Nanobody variants against a halobacterial sugar metabolism cluster protein

A tyrosine marks this site on the sugar metabolism cluster protein from Halobacteria. It sits on a strand between two aliphatic residues and a run of acidic ones, and a neighbouring helical surface completes the site. Structures and binding outcomes here are all computational predictions, not measurements.

Target sequence: MGSTVIYEDEDTFDDGSRYEMIATGVPKSDDYPEGVKYRFQYMAEDGRTLLRFDNFPDHPNVDRHHYHTPDGVYDDIEYTGLKAHIQEFHTEMDDRRKR

Starting nanobody (VHH) sequence: QVQLVESGGGLVQAGGSLRLSCAASGRIPPGKAMGWYRQAPGKQRELVAAITSRGRTEYGDFVKGRFTISRGNAKNTVYLQMNSLSVEDTAVYYCAALFVLFNDGEFVIDDDDNYWGQGTQVTVSS

In silico complex, binder last:
């Protein structure tokens, strides 16, 4: 259909944790008013989600742009552009790795 | 801070080959692609080649199949094999860590968020 990859990256850390990041350009819609669909995920070695930023529409009780931790789903996050959001994910992931 | 260290530059006759190497010391920010730019005197810096963590590549139009970028076994190393060199390839070649997006499968590189090596001179004599 009318979607195309506009960003992708992945890596695995020495402790076996890893991240996978993808963003696709999609037609602008009520679900994707910026024309971007993304999922940035940092996972433990066993596959458990430690941090995920996404804008998927399947969480009706949170804003379009939201994040997941082991403790729940939160929407006190702001999307100001794809590059800034990618950078914010790396910053948040790095902070959690220092804990 | 990451440091990018180039090697393999030098003097070569036209038609010859060189292989450039770049090794990162320190931590490259996650998600950066690696690549090569060049700058000849009086000209703007231009992309030679880039390669992402997933192995996707892009080349400057002037390369025309003559150069090949590859990653080393260590993910912090990149190579540029340059074949069929001509005098027009004379320039300082810079290794770079690059922020890359895609538009219609082509790389869009944000120059404001890149890390650069000090450069290595390639001189092609006729």
């Amino acid at each position: 259909m009318g979607s195309t990859v506009i960003y992708e990256d992945e890596d695995t850390f020495d402790d076996g944790s890893r991240y996978e990041m993808i963003a696709t350009g999609v037609p602008k819609s009520d679900d994707y008013p910026e024309g971007v669909k993304y999922r940035f995920q940092y996972m433990a070695e066993d596959g458990r989600t430690l941090l995920r930023f996404d804008n998927f529409p399947d969480h009706p009780n949170v804003d379009r742009h939201h994040y997941h931790t082991p403790d729940g789903v939160y929407d006190d996050i702001e999307y100001t552009g794809l590059k800034a959001h990618i950078q914010e994910f790396h910053t948040e992931m790095d902070d959690r790795r220092k804990r | 801070q990451v440091q990018l260290v180039e090697s393999g530059g030098g003097l070569v006759q036209a038609g010859g080959s060189l292989r450039l190497s770049c090794a990162a010391s320190g931590r490259i920010p996650p998600g950066k692609a690696m690549g090569w730019y060049r700058q000849a005197p009086g000209k703007q810096r231009e992309l030679v080649a880039a390669i992402t963590s997933r192995g996707r590549t892009e080349y400057g139009d002037f390369v025309k199949g003559r150069f090949t970028i590859s990653r080393g076994n260590a993910k912090n190393t990149v190579y540029l094999q340059m074949n069929s060199l001509s005098v027009e390839d004379t320039a300082v070649y810079y290794c770079a860590a690059l922020f890359v997006l895609f538009n219609d499968g082509e790389f869009v590189i944000d120059d404001d968020d890149n890390y650069w090596g000090q450069g290595t001179q390639v001189t092609v004599s006729s």

Numbering runs sequentially along each chain and follows no antibody scheme. Mutations are always in the binder, and each trial is made on and compared with the parent sequence, meaning the best design so far.

Trial 1 combines R54V in CDR2 with F99Y in CDR3. R54 lies against target E8 and forms a salt bridge with E10, while F99 rests on the target's helical K83 and I86. In models of the complex, the variant binds far less favorably than the parent sequence. It has no reliable pose, and this trial alone cannot divide the cost between removing a charge and adding a hydroxyl.

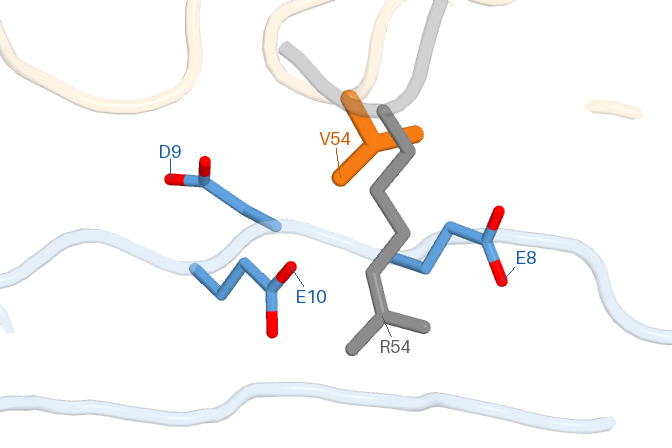
R54V beside target E8, D9 and E10, with the old side chain gray, the new one orange and target residues blue. The close-ups each come from a single predicted structure, whose polar contacts are dashed; the description keeps to bonds found in a majority of the models.

Trial 2 pairs G31F in CDR1 with S53L in CDR2. G31 only grazes target Y7, D9 and H90, and S53 hydrogen-bonds to target D9. With these mutations, the predicted association deteriorates sharply. The binder cannot be placed with confidence, perhaps because two bulky hydrophobic groups crowd the aspartate and neither can hydrogen-bond to it.

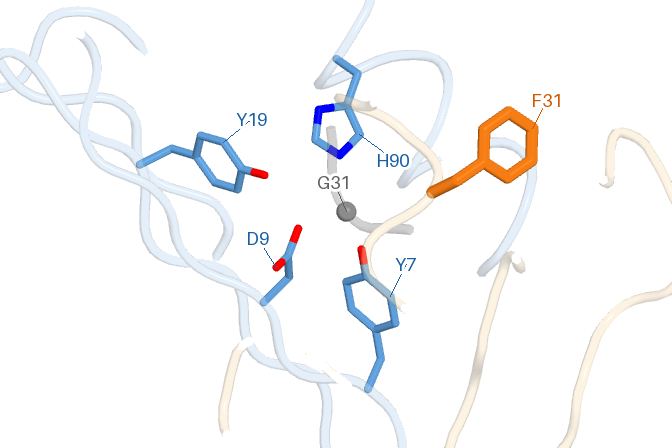
G31F, with the variant laid onto the earlier design's pose, beside target Y7, D9, Y19 and H90.

Trial 3 makes S53R and R54H, replacing the serine bonded to target D9 and the arginine that contacts target E8 and E10. With both included, the binder is expected to underperform the parent sequence. No dependable pose emerges. Arginine suits an acidic strand in charge, but it may be too long for position 53, and the histidine may also contribute.

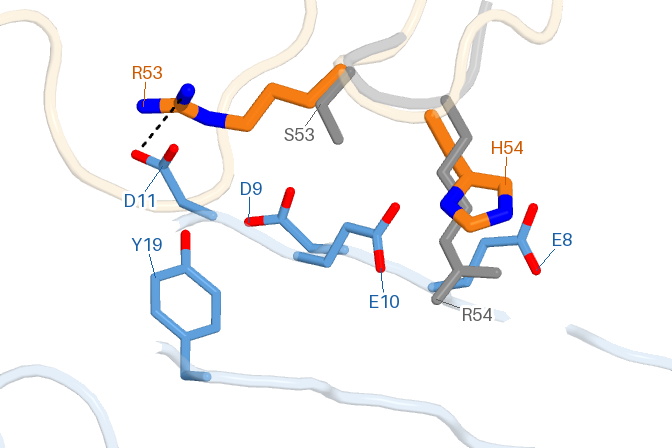
R54H and S53R beside target E8, D9, E10, D11 and Y19.

Trial 4 introduces R27Q in CDR1 and R56W in CDR2. The two arginines form salt bridges with target D94 and E8, respectively. After these mutations, the binder shows a large loss in predicted affinity. Its placement is uncertain, but removing two positive charges that face acidic residues is a plausible cause.

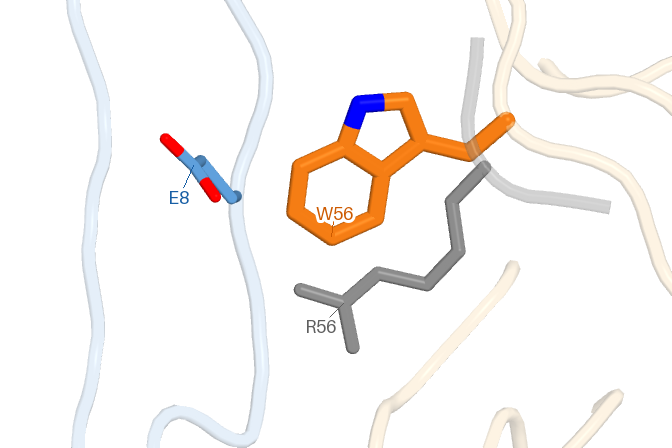
R56W beside target E8.

Trial 5 combines S53N with R54V, again changing the binder's partners for target D9 and for E8 and E10. The model output is improved binding, and this variant becomes the parent sequence. N53 keeps the hydrogen bond to target D9, V54 lies across target E8, D9 and E10, and framework K75 gains packing against target D11. A short polar group next to a compact hydrophobic one may fit the strand well enough to offset the lost salt bridge, though neither mutation can be credited alone.

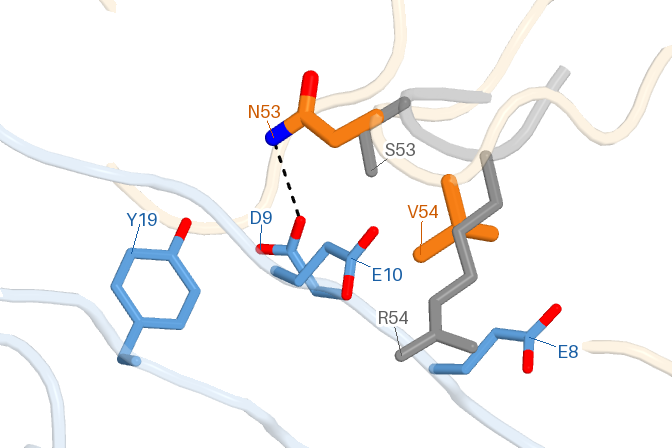
R54V and S53N beside target E8, D9, E10 and Y19.

Trial 6 makes F99Y, L101F and D110T, all in CDR3. F99 contacts target K83 and I86, L101 leans on target Y7, and D110 pairs with the charge of K83. In the modelled complex, this variant binds far less favorably than the parent sequence. Y99 trades target I86 for a hydrogen bond to Q87, F101 additionally reaches target L82, K83 and I86, and T110 scarcely meets K83, which pairs with binder D112 instead. The new contacts apparently fail to make up for the original fit against the helix.

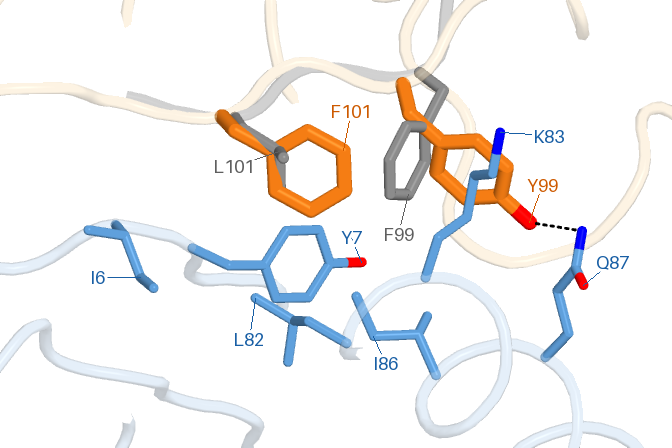
L101F and F99Y beside target I6, Y7, L82, K83, I86 and Q87.

Trial 7 takes F99Y alone, adding a hydroxyl to the ring that rests on target K83 and I86. The computed association deteriorates greatly, and no trustworthy pose remains. The hydroxyl probably fits poorly in this largely nonpolar contact, which could account for much of the loss in trials 1 and 6.

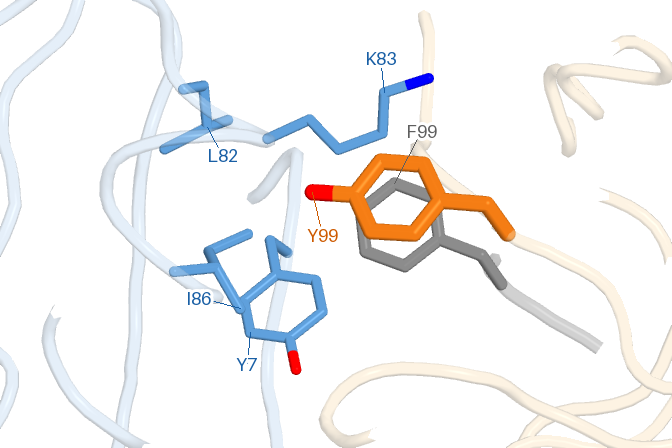
F99Y beside target Y7, L82, K83 and I86.

Trial 8 is L101W, at the leucine that touches target Y7. With tryptophan there, the binder is predicted to fall behind the parent sequence. W101 keeps that contact and adds target L82, K83 and I86, while binder D113 exchanges a salt bridge with target K83 for a hydrogen bond to Q87. As with phenylalanine in trial 6, a larger ring may disturb the loop's seating even as it touches more of the target.

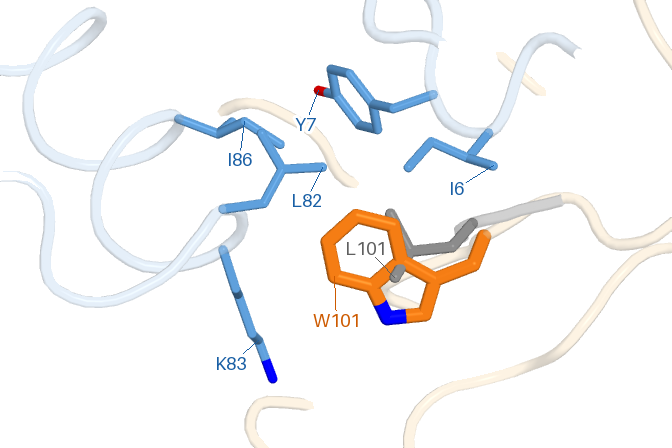
L101W beside target I6, Y7, L82, K83 and I86.

Trial 9 is V100L, at a CDR3 residue that only brushes target Y7. After this mutation, the binder shows a loss in computed affinity. L100 is just as peripheral, but binder R56 loses its salt bridge with target E8, and binder F102 loses contact with target V5 and Y7. The effect seems indirect, possibly through a change in loop shape.

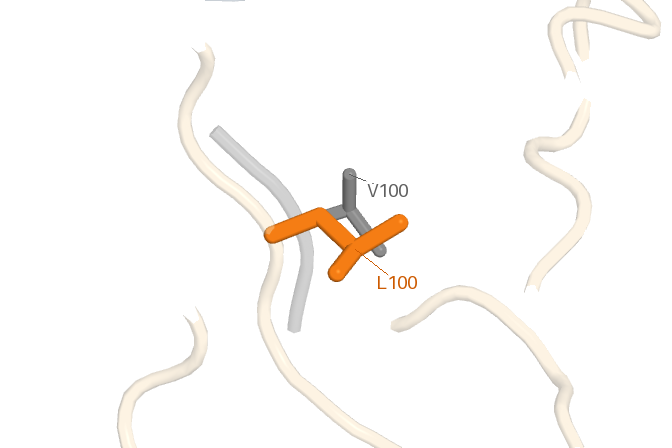
V100L, with no target residue close enough to be drawn.

Trial 10 is F102I in CDR3. F102 lies along target V5, I6, Y7 and E8, and its backbone hydrogen-bonds to that of I6. The prediction is essentially unaltered binding, so the parent sequence stays. I102 keeps the backbone bond and the packing on target V5 and I6, suggesting that these matter more than the aromatic ring's extra reach.

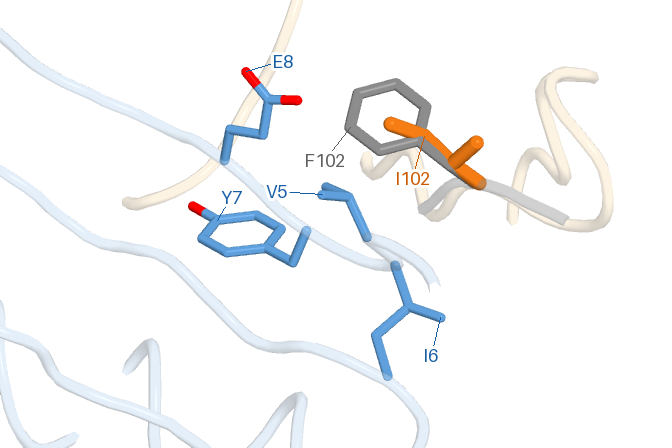
F102I beside target V5, I6, Y7 and E8.

Trial 11 is F99Q, which puts an amide in place of the ring on target K83 and I86. In models of the complex, the variant binds much less favorably than the parent sequence and has no well-defined pose. Glutamine probably cannot supply the nonpolar surface that suits isoleucine and the hydrocarbon stem of lysine.

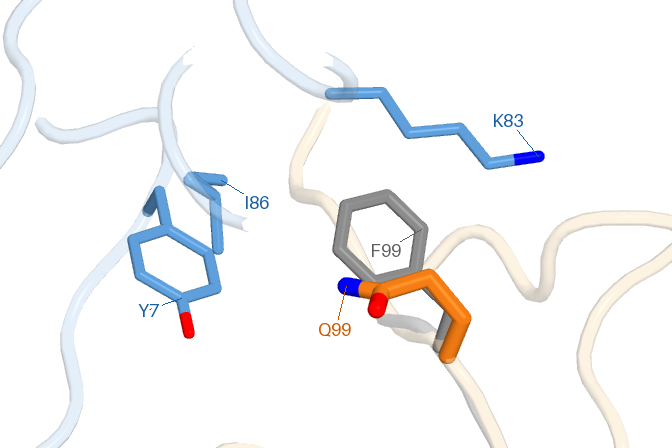
F99Q beside target Y7, K83 and I86.

Trial 12 is G31Q, at the glycine in light contact with target Y7, D9 and H90. With this mutation, the modelled association weakens. Q31 settles against target H90, while binder K75 loses its packing on target D11. Glycine may be preferred for its small size or backbone freedom, which would also fit trial 2.

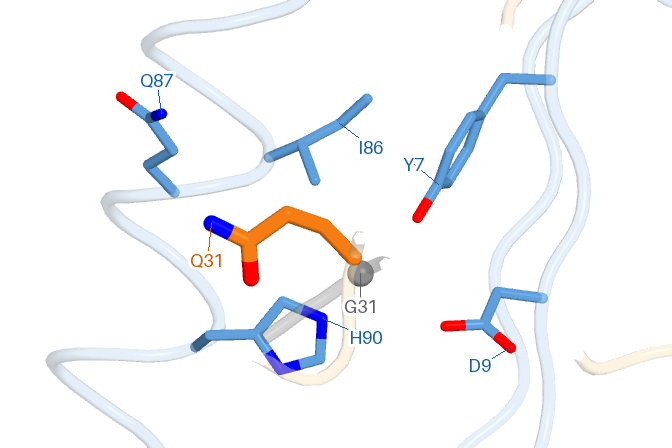
G31Q beside target Y7, D9, I86, Q87 and H90.

Trial 13 combines F99M and D104I in CDR3. F99 sits on target K83 and I86, whereas D104 has no consistent partner. With this pair included, the binder is expected to fall far short of the parent sequence. M99 touches the same two residues and I104 skims target I6. New contacts appear elsewhere, but binder R27 loses its salt bridge with target D94 and binder F102 leaves target V5. Flexible methionine may be a poor substitute for a rigid ring, although D104I could share the blame.

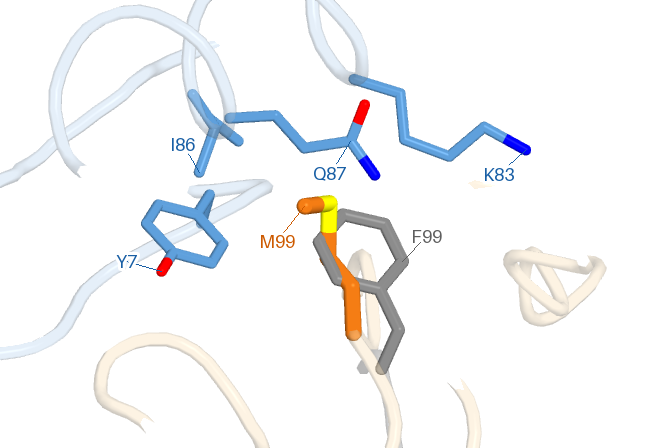
F99M beside target Y7, K83, I86 and Q87.

Trial 14 is N53I, at the asparagine that hydrogen-bonds to target D9. The binder shows a large drop in predicted affinity and no longer has a reliable placement. Isoleucine's side chain cannot donate that bond. Together with the leucine and arginine variants, this suggests that position 53 needs to be both short and polar.

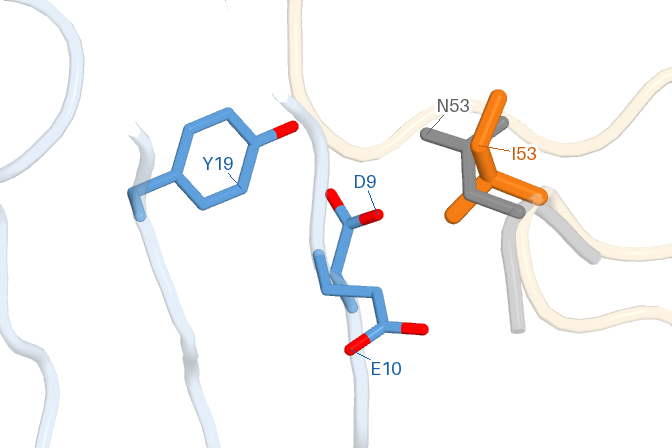
N53I beside target D9, E10 and Y19.

Trial 15 is P30H, at the CDR1 proline resting on target H90. The model gives improved binding, and the mutation joins the parent sequence. H30 keeps that contact, adds target F13 and M93, and hydrogen-bonds to target D94. In CDR3, D110 gains packing on target K83, and D113 gives up its salt bridge with K83 for a hydrogen bond to target Q87. The polar ring probably helps by spanning strand and helix.

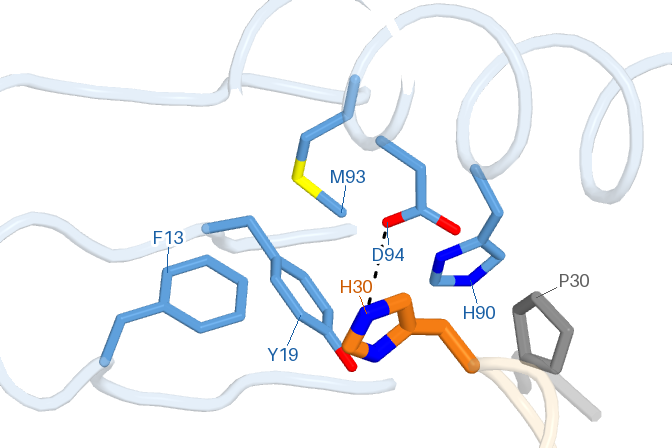
P30H beside target F13, Y19, H90, M93 and D94.

Trial 16 is F102V. In the current parent sequence, F102 contacts target I6, Y7 and E8 and makes the backbone bond to I6. In the modelled complex, the variant binds less favorably. V102 retains the bond but packs only against target I6. Since isoleucine is tolerated and also reaches target V5, valine may simply be too small.

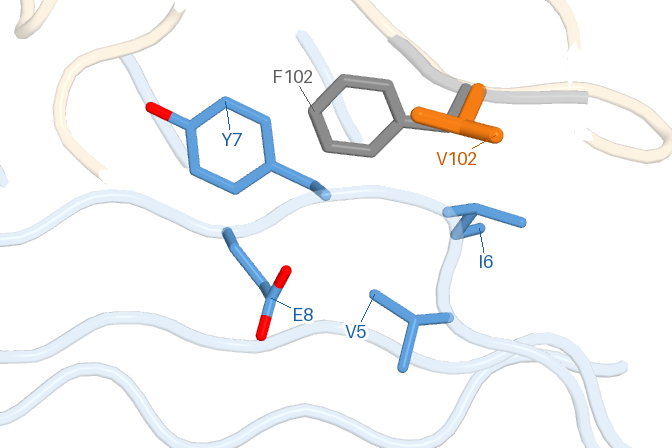
F102V beside target V5, I6, Y7 and E8.

Trial 17 combines H30Q, F102L and, later in CDR3, D113I. H30 contacts target F13, H90, M93 and D94, F102 lies along target I6 to E8, and D113 hydrogen-bonds to target Q87. With these mutations, the predicted association improves, and all are kept. Q30 lies against target Q87 and H90, with a backbone hydrogen bond to H90. L102 covers target V5 and I6 and preserves the backbone bond, while I113 has no lasting contact. CDR1 may sit better on the helix, or leucine on the strand, but the contributions cannot be separated.

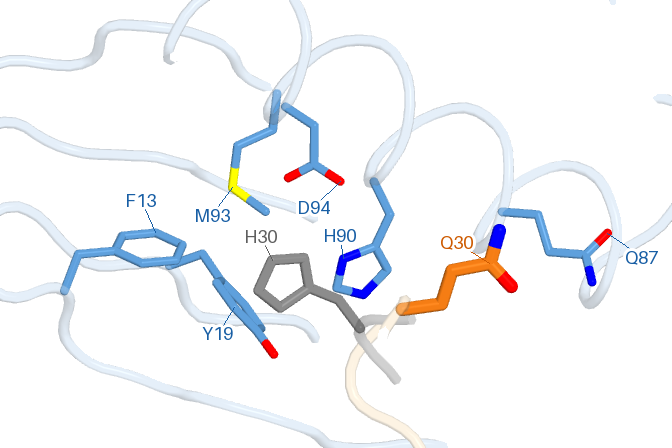
H30Q beside target F13, Y19, Q87, H90, M93 and D94.

The best design overall is the trial 17 variant, which is predicted to bind far better than the start and has a confidently modelled interface. It carries P30Q, S53N, R54V, F102L and D113I.

Final sequence: QVQLVESGGGLVQAGGSLRLSCAASGRIPQGKAMGWYRQAPGKQRELVAAITNVGRTEYGDFVKGRFTISRGNAKNTVYLQMNSLSVEDTAVYYCAALFVLLNDGEFVIDDDINYWGQGTQVTVSS

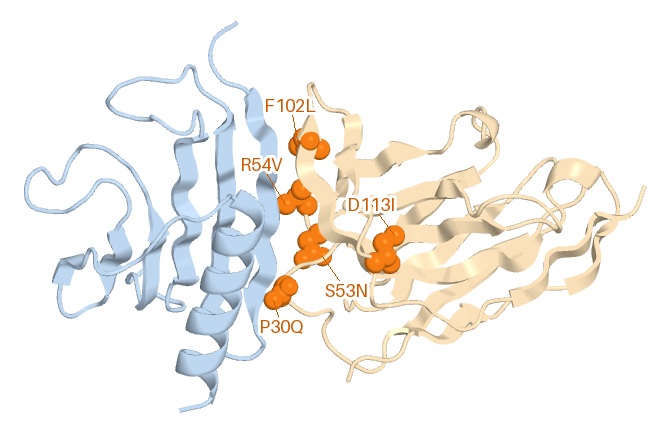
The whole final complex, with the target pale blue, the binder pale orange and side chains that differ from the start as orange spheres.

Against this target, the predictions favor a hydrophobic stretch of CDR3 that bridges helix and strand. That means phenylalanine at 99 on target K83 and I86, leucine at 101 on target Y7, and leucine, isoleucine or phenylalanine at 102, with its backbone bonded to target I6. Along the acidic strand they favor a short hydrogen-bond donor at 53 for target D9, with asparagine there and valine at 54 the best pair tried. Position 30 does best with glutamine or histidine against target H90. Salt bridges surround these contacts in the final design, from binder R27 and K75 to target D11, binder R56 to target E8, and binder D110 to target K83.

The predictions argue against replacing binder F99, putting hydrophobic or long side chains at 53, enlarging residues 31, 100 or 101, shrinking 102 to valine, or removing R27 and R56 together. Touching more target residues does not by itself improve predicted binding.